# Fitting a minibinder to a patch of glucokinase

A surface that mixes greasy side chains with exposed backbone poses an awkward chemical problem. A binder has to cover the nonpolar parts, yet any polar group it buries loses contact with water and needs a new hydrogen-bond partner. Here that surface belonged to glucokinase from Eubacteriales, and the binder was a helical protein of 63 residues.

Target sequence: MKKYTIGVDLGGTTITAGIVDEEFKVLHKCTCDTDLPQPEEKIEEKIANLCRQVLVESNLTLDDLLWVGIGTPGSVNSKTGIVDFNANFGYYDWELRDHMEKRLGCKVYIENDANAAAYGEFIAGGARGARYAVVITLGTGIGGGIIIDGKIFAGFNYAGAELGHMVIQKDGRPCMCGRNGCWEKYASARALAEDTKAAMMSHPKNMMWQLVDGDITKVGAKTAFDGMAAGDELATQLINKFVEYVACGLTNVVNIFQPEIICIGGGVSKQGEVLLAPVRKLVNWEDYARDGKRRVTIKPAELFNDAGVVGAAWLGNQEKL

Starting binder: MIYEILKGMTVAEQVKYLKERGYTKNQALQVIFYYGVYSNPKMDEEDEGKLYQEIKEELKKIF

Computed backbone of the complex, before any changes:
């Protein structure tokens, strides 16, 4: 009989637990609200209850599981199973692995949420077949995960791969991290939405007001793409600048890591070649290795919302590598 | 950017300015409200409510 795992995607808003098989298919998922703020013990209890719920709903027991994997915000020391720092929840030195092993009675693996999602793309998604890959998610911020020689790269202190906080504009836009000019302040989906709102507020006759039914709070990253598709010049300028910002940071990633594959995730990546073709053009122009025959492939991520669950579910495979 | 133009104006002046430049009533409401929140980030929900009502009152005079 095939063995199963549970992957848990611990988010600031929701927690999802999924049963995943050895072919990396998600067979069943259960979700609950995170309900922050909460003490550590309540979050642990919610995770345990979701794991038990997804087992019952799948007609499985703990004897069917190889392990449980958990992707969480924060810096995760994979050796100790401690989340050293979690600004999103306000926890420090959270003994998540050991507490969950006690609550569940099975082996537990813990990893950072962005790293888990990158691992999901590596084992089951757009980065399959690579040993050197980078997964970038363009969402509220920019998430990054790095695979080196088939393994998650976390840095010596488990705080590596914070690619969204790479500065692309010295003395640029202020960032919540305390820096100025972080990539995510320019090239995230949120940044595009905010730049679009700002442009629209200065152009009351621009057609994008119709796209949102006159309600600027409905502007998202898709709004400017829709405007460009309709031939709107302001929207086209916004998208061209967004492409430049995305490509600027990606070129830095390419010149540092020379990965075989970069996967671009997040809702904005569903724009496909409208986004990726011009990004590739700019990156290819500036790639240090541009005259070489082996160069990075930039492609969309494939797993989207399932990347975190799938990656977390199979973290245990890293020990067999 | 519209925010630099609105800086230093009263709400009444902002409403008049935006109407003269072809903004609809609804657009002017949103632009002035967003500017107010941007320029006064320490406002609580009560302060935001007072701003919103002030804008609506000035809009009624002009639009």
């Amino acid at each position: 009989m095939k063995k199963y795992t549970i992957g848990v995607d611990l988010g600031g808003t929701t927690i999802t637990a999924g049963i995943v098989d050895e072919e990396f298919k998600v067979l069943h998922k259960c979700t609950c609200d995170t309900d922050l703020p909460q003490p550590e013990e309540k979050i642990e209890e919610k995770i345990a209850n979701l794991c038990r719920q997804v087992l019952v709903e799948s007609n499985l027991t703990l004897d069917d599981l190889l392990w449980v994997g958990i992707g969480t915000p924060g810096s995760v020391n994979s050796k100790t199973g401690i989340v050293d720092f979690n600004a999103n929840f306000g926890y420090y030195d959270w003994e998540l692995r050991d507490h969950m092993e006690k609550r569940l009675g099975c082996k537990v693996y813990i990893e950072n949420d962005a790293n888990a999602a990158a691992y999901g793309e590596f084992i089951a998604g757009g980065a399959r077949g690579a040993r050197y890959a980078v997964v970038i998610t363009l969402g509220t911020g920019i998430g990054g995960g790095i695979i080196i020689d088939g393994k998650i790269f976390a840095g010596f202190n488990y705080a590596g791969a914070e690619l969204g906080h790479m500065v692309i504009q010295k003395d640029g836009r202020p960032c919540m991290c305390g820096r100025n000019g972080c990539w995510e302040k320019y090239a995230s989906a949120r940044a595009l939405a905010e730049d679009t709102k700002a442009a629209m507020m200065s152009h009351p006759k621009n057609m994008m007001w119709q796209l949102v039914d006159g309600d600027i709070t409905k502007v998202g990253a898709k709004t400017a793409f829709d405007g460009m598709a309709a031939g709107d010049e302001l929207a086209t300028q916004l998208i061209n600048k967004f492409v430049e910002y995305v490509a600027c940071g990606l070129t830095n990633v390419v010149n540092i890591f020379q990965p075989e594959i970069i996967c671009i995730g997040g809702g904005v990546s569903k724009q496909g070649e409208v986004l990726l073709a011009p990004v590739r053009k700019l990156v290819n122009w500036e790639d240090y290795a541009r005259d070489g025959k082996r160069r990075v492939t930039i492609k969309p991520a494939e797993l989207f919302n399932d990347a975190g669950v799938v990656g977390a579910a199979w973290l245990g495979n890293q020990e067999k590598l | 950017m519209i925010y630099e133009i609105l800086k230093g104006m009263t709400v009444a002046e902002q409403v008049k300015y935006l109407k003269e430049r072809g903004y609809t009533k609804n657009q002017a409401l949103q632009v002035i409200f967003y500017y107010g929140v941007y320029s006064n980030p320490k406002m609580d929900e009560e302060d935001e409510g007072k701003l919103y009502q002030e804008i609506k009152e000035e809009l009624k005079k002009i639009f």

All structures and binding outcomes below were predicted by computer, and none was measured.

The target offered M201, W209 and I216 on helices, P204 and G214 in loops, and charged E194 nearby. Residues numbered 194 and up are the target's, and lower numbers are the binder's. The starting binder met this patch with I2 and Y3 on its first helix, Y23 in a loop, and N26, Q27, Q30, V31 and Y34 on its third helix. A script chose the replacements, and each mutant was compared with the best so far, the working design.

## 1. Positions 3, 22, 23 and 30

The first mutant combined Y to E at position 3, G to Y at 22, Y to F at 23 and Q to L at 30. Y3 had rested on target M201, while G22 had no steady contact. Y23 had hydrogen-bonded to the backbone of M201, and Q30 to that of G214 and I216.

The predicted outcome for engagement of the target was a large loss, with no reliable placement of the binder. Neither phenylalanine nor leucine has a side chain able to make those bonds, a plausible but unisolated cause.

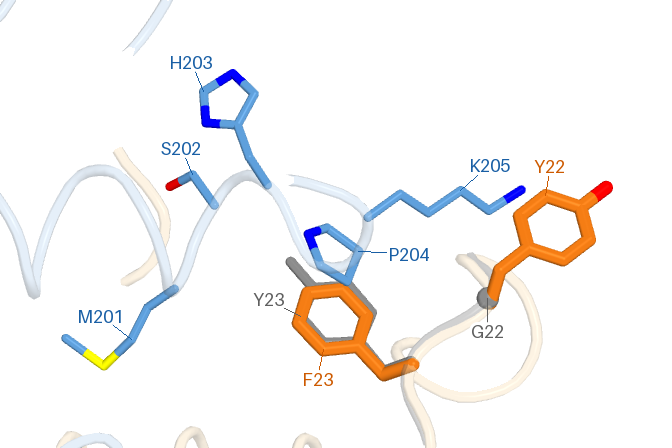
Y to F at 23 and G to Y at 22, overlaid on the earlier pose near M201 and P204, with old side chains gray, new ones orange and target residues blue. In every panel, a dashed line is a polar contact in that particular model; the text goes by what most predictions agree on, which may be fewer bonds.

## 2. Position 48

Next came E to Q at position 48, on the fourth helix, where the glutamate had no lasting target contact.

Upon this replacement, the complex was predicted to form more readily, and the mutant became the working design. Q48 made no steady contact either. Elsewhere, Y34 left I216 and T217 and hydrogen-bonded to E194, while Y35 settled on M201 and Y3 came away. Removing a negative charge may have acted indirectly, but the contacts did not show how.

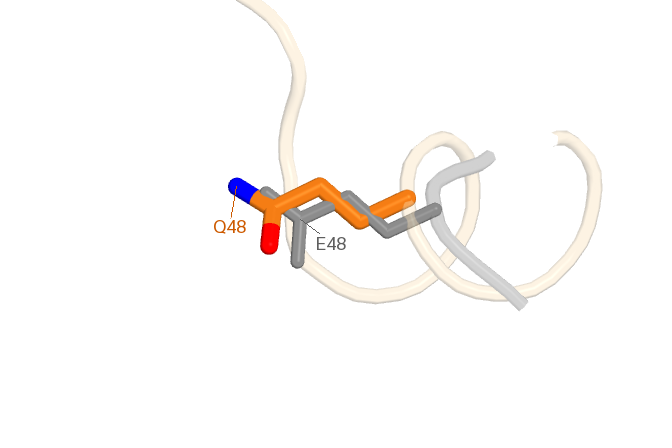
E to Q at 48, with no target residue close enough to draw.

## 3. Positions 23, 27, 30 and 35

This mutant carried Y to F at position 23, Q to L at 27, Q to S at 30 and Y to V at 35. Y23, Q27 and Q30 had all bonded to target backbone, Q27 at P204, and Y35 had leaned on M201.

Its predicted classification was strongly affinity-reducing, and no dependable pose emerged. F23 and L27 lacked side-chain donors, and serine was probably too short to stand in for Q30.

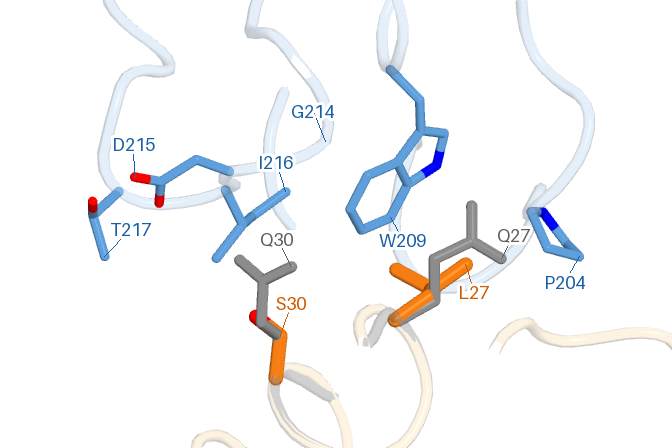
Q to S at 30 and Q to L at 27, overlaid on the earlier pose near P204, W209, G214 and I216.

## 4. Positions 2, 23, 30 and 31

The replacements were I to V at position 2, Y to I at 23, Q to V at 30 and V to L at 31. I2 had touched M201 and S202, V31 had touched M201, and Y23 and Q30 had bonded to backbone.

The computed verdict was greatly reduced binding, without a settled complex. Purely nonpolar side chains at 23 and 30 may have left target backbone without partners.

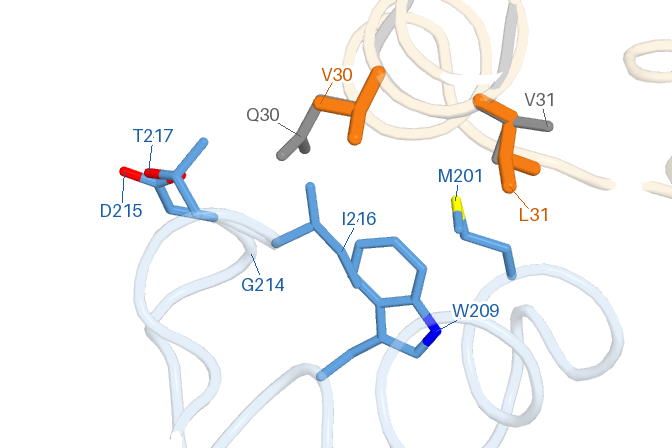
Q to V at 30 and V to L at 31, overlaid on the earlier pose near M201, G214 and I216.

## 5. Positions 27, 30, 33 and 35

Here Q to R at position 27 came with Q to N at 30, F to Y at 33 and Y to F at 35. Q27 had lain against P204 and W209, Q30 against D215 and I216, and Y35 against M201. F33 had no regular partner.

As I read the prediction, this was a large loss for binding, and the binder's placement became uncertain. Asparagine keeps the amide but is a carbon shorter, and arginine is longer and charged, so reach may have mattered.

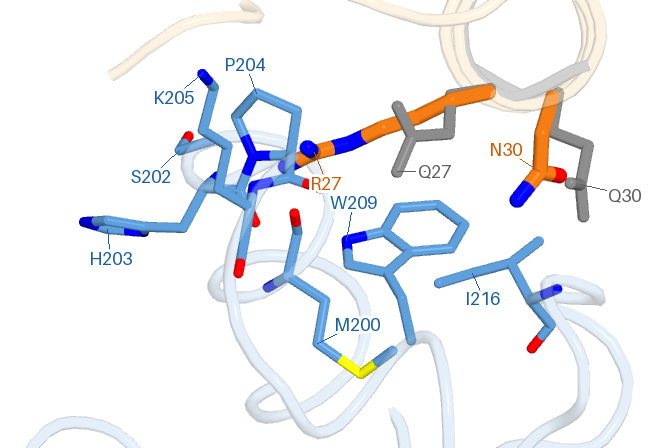
Q to N at 30 and Q to R at 27, overlaid on the earlier pose near P204, W209 and I216.

## 6. Positions 23, 30, 34 and 35

This set was Y to F at position 23, Q to L at 30, Y to N at 34 and Y to F at 35. Y23 and Q30 had bonded to backbone, Y34 to E194, and all three tyrosines had touched M201.

For this variant, the predicted strength of binding shrank sharply, leaving no trustworthy pose. Losing backbone bonds and a ring over M201 together could explain it.

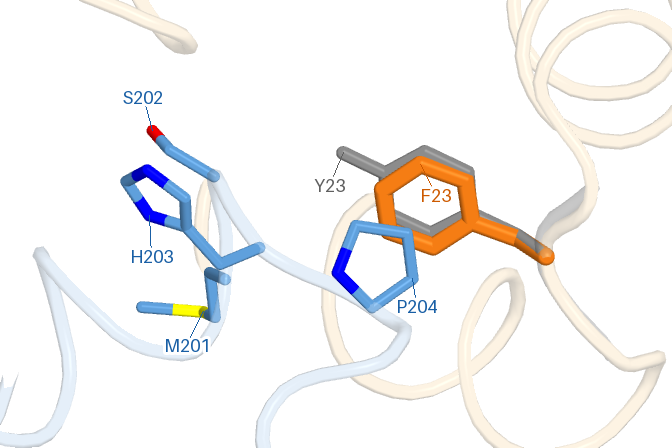
Y to F at 23, overlaid on the earlier pose beside target residues M201 to P204.

## 7. Positions 2, 21, 30 and 34

I to V at position 2 joined R to M at 21, Q to H at 30 and Y to L at 34. I2 and Y34 had covered M201, R21 had grazed P204, and Q30 had bridged G214 and I216.

The modelled outcome for engagement was a heavy loss, and no convincing arrangement remained. Histidine can hydrogen-bond, but its rigid ring may not match glutamine's geometry. The other replacements could have contributed.

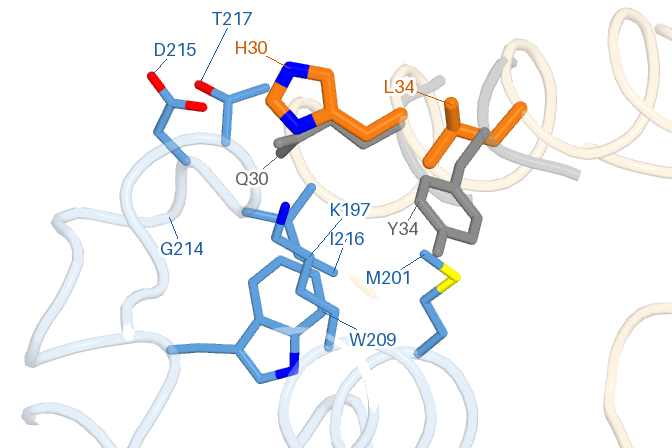
Q to H at 30 and Y to L at 34, near M201, G214 and I216.

## 8. Positions 21, 27, 30 and 31

The mutant had R to N at position 21, Q to R at 27, Q to L at 30 and V to Q at 31. R21 had brushed P204, both glutamines had bonded to backbone, and V31 had sat on M201.

Upon these replacements, the complex was predicted to form far less readily, with no reliable pose. Nonpolar leucine in a hydrogen-bonding spot and polar glutamine in a greasy one were both plausible mismatches.

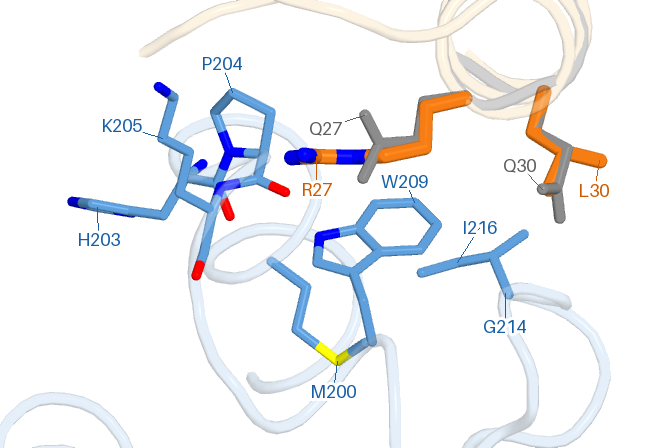
Q to L at 30 and Q to R at 27, overlaid on the earlier pose near P204, W209, G214 and I216.

## 9. Positions 23, 26, 30 and 34

The changes were Y to H at position 23, N to H at 26, Q to N at 30 and Y to F at 34. Each original had hydrogen-bonded to the target, N26 through the backbone of G214.

The computed classification was severely affinity-reducing, and the pose was unresolved. Positions 23, 26 and 30 stayed polar, which suggested that polarity without the same shape was insufficient.

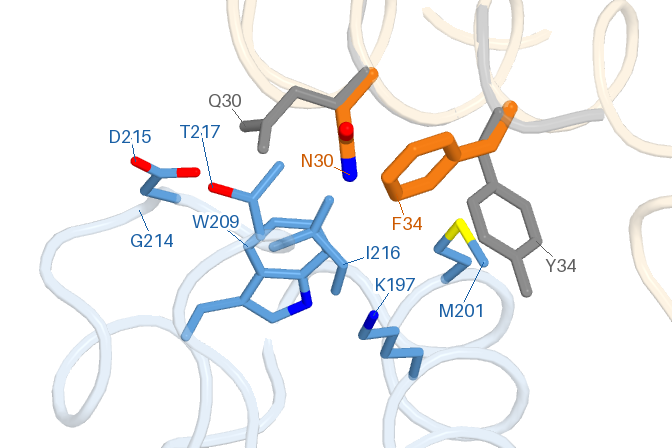
Q to N at 30 and Y to F at 34, overlaid on the earlier pose near M201, G214 and I216.

## 10. Position 27

Q to F at position 27 stood alone. The glutamine had bonded to the backbone of P204 while lying against that proline and W209.

The predicted verdict was much weaker binding, with no credible placement. An aromatic ring might seem suited to those neighbours, but it probably crowded them, and it could not replace the amide's hydrogen bond.

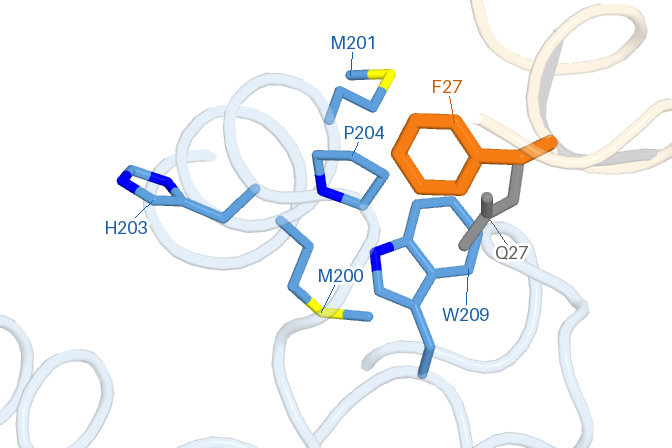
Q to F at 27, overlaid on the earlier pose near P204 and W209.

## 11. Position 5

I to V at position 5 shortened a first-helix residue with no steady target contact.

I read the prediction as a non-event for binding, and the working design stayed. V5 also made no lasting contact, so the missing carbon apparently mattered little.

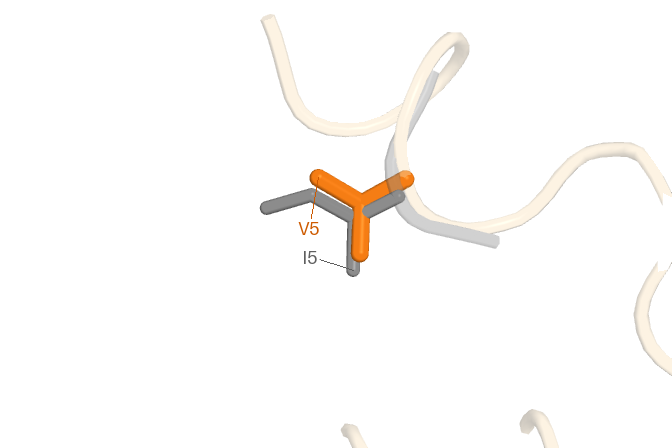
I to V at 5, with no target residue within drawing range.

## 12. Position 23

Y to W at position 23 replaced the tyrosine that touched P204 and bonded to the backbone of M201.

For this variant, the expected strength of binding fell steeply, and no firm pose survived. Tryptophan is bulkier and holds its donor elsewhere, so the site likely favored tyrosine's particular shape and hydroxyl.

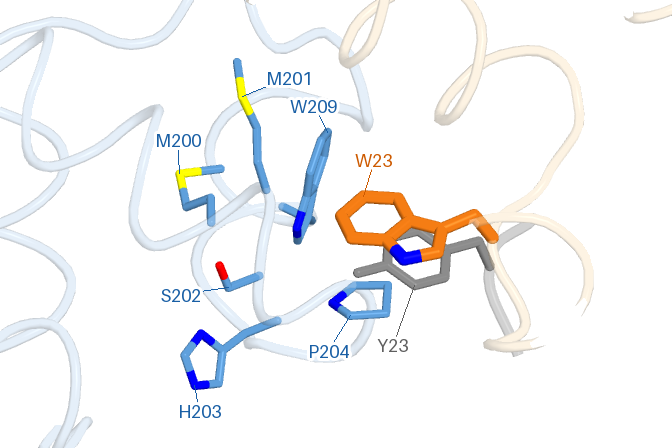
Y to W at 23, near M201, P204 and W209.

## 13. Position 2

I to V at position 2 was now made by itself. I2 had nestled against M201 and S202, with a backbone hydrogen bond to S202.

The predicted outcome for engagement was a loss. V2 kept the same partners and bond, so the contacts gave no explanation, though the smaller side chain may have fitted less snugly.

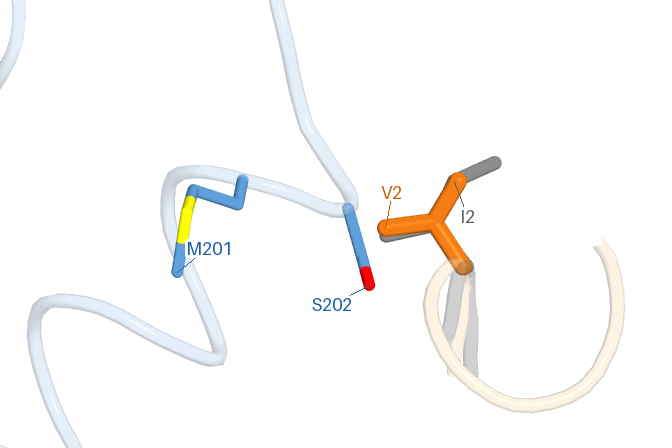
I to V at 2, beside M201 and S202.

## 14. Position 38

Y to E at position 38 changed a third-helix residue with no regular target partner.

Upon this replacement, the complex was predicted to form about as readily, and the mutant was not kept. E38 sat near the like charge of E194. Y34 lost its E194 bond and regained I216, while Y3 replaced Y35 on M201. Those contacts seemed interchangeable at little cost.

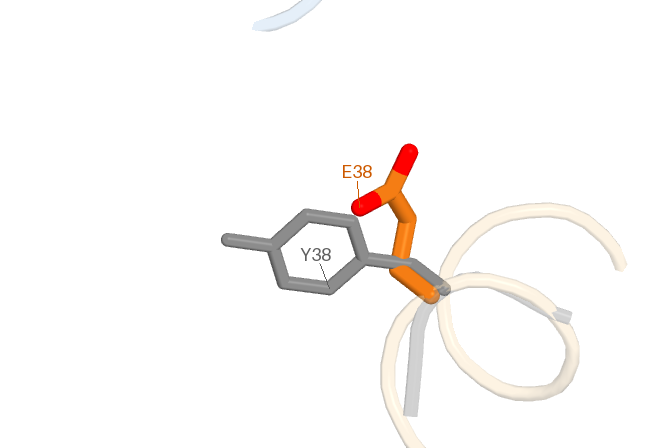
Y to E at 38, with no target residue drawn.

## 15. Positions 5, 16, 42 and 47

This mutant combined I to V at position 5, K to R at 16, K to E at 42 and D to E at 47. None of the originals steadily touched the target.

Its modelled classification was affinity-reducing. The new residues made no steady contact either. The tyrosines shifted as in mutant 14, where that had been neutral, so the contacts left this loss unexplained.

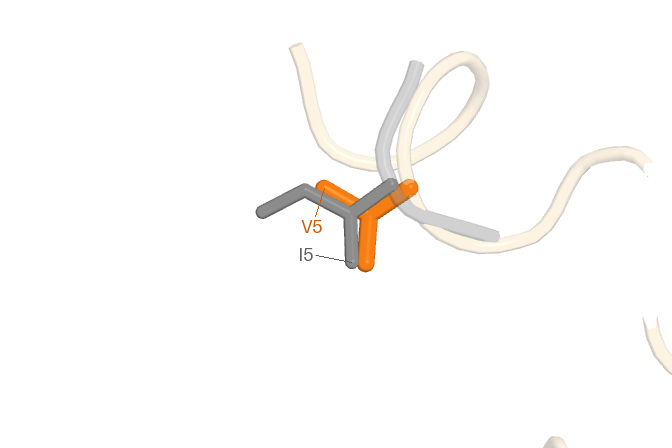
I to V at 5, with no target residue near enough to show.

## 16. Positions 1, 2, 34 and 35

M to E at position 1 accompanied I to V at 2, Y to F at 34 and Y to A at 35. M1 had skimmed S202, the other three had touched M201, and Y34 had bonded to E194.

The computed verdict was reduced binding. E1 and V2 kept the earlier partners, F34 moved onto I216 and T217, and A35 lost contact. V2 had been unfavorable alone, so the tyrosine replacements could not be blamed with certainty.

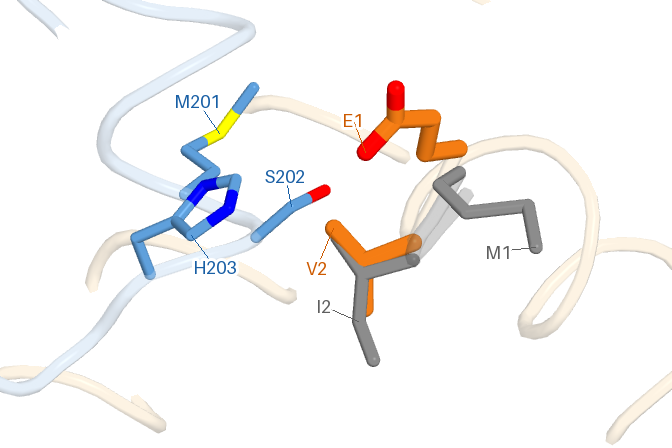
I to V at 2 and M to E at 1, near M201, S202 and H203.

## 17. Positions 3, 21, 26 and 42

The replacements were Y to H at position 3, R to N at 21, N to D at 26 and K to E at 42. Y3 and K42 had no steady contact, R21 had grazed P204, and N26 had bonded to the backbone of G214.

To my eye, the prediction was a gain for binding, and this became the working design. N21 still brushed P204, while H3, D26 and E42 made no steady contact. The G214 bond from position 26 was therefore dispensable here. The binder also became more negative, but the contacts did not explain the gain, and no replacement could be credited alone.

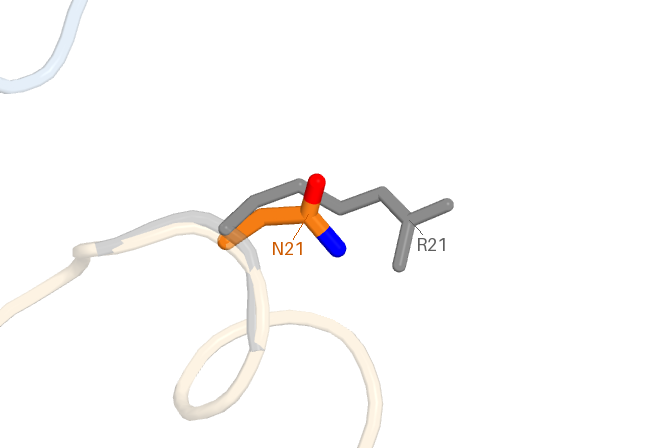
R to N at 21, with no target residue close enough to appear.

## What this target wants

Mutant 17 was the best overall, carrying Q48 from mutant 2 along with H3, N21, D26 and E42. It was predicted to bind far better than the start, with a confidently modelled interface.

Final binder: MIHEILKGMTVAEQVKYLKENGYTKDQALQVIFYYGVYSNPEMDEEDQGKLYQEIKEELKKIF

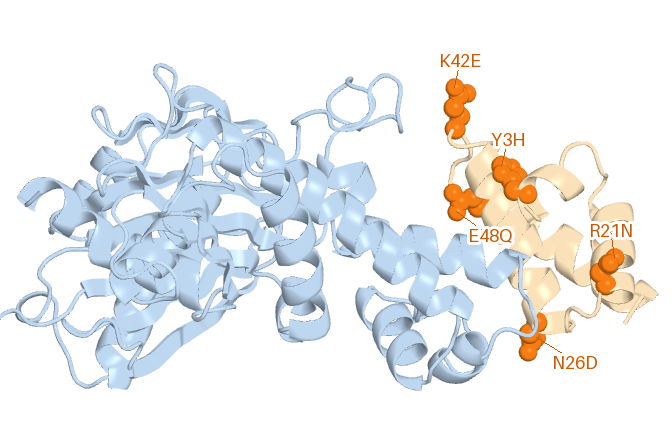
The final complex, with the target pale blue, the binder pale orange and side chains that differ from the start as orange spheres.

The predictions favored a binder that paired with exposed target backbone while covering the nonpolar surface beside it. That meant tyrosine at 23 for the backbone of M201, glutamine at 27 for that of P204, and glutamine at 30 for G214 and I216. Single replacements supported Y23 and Q27. Every mutant that changed Q30 lost its pose, but always alongside other changes.

Around M201, the predictions favored isoleucine over valine at 2. V31, Y34 and Y35 completed the cover, with Y34 also bonding to E194, though none was replaced alone and a pose survived without those two tyrosines.

The changes to avoid, by these predictions, were larger rings at 23 or 27, a shorter side chain at 2, and probably any loss of donor or reach at 23, 27 and 30. The predicted gains came from peripheral positions, with those three left intact.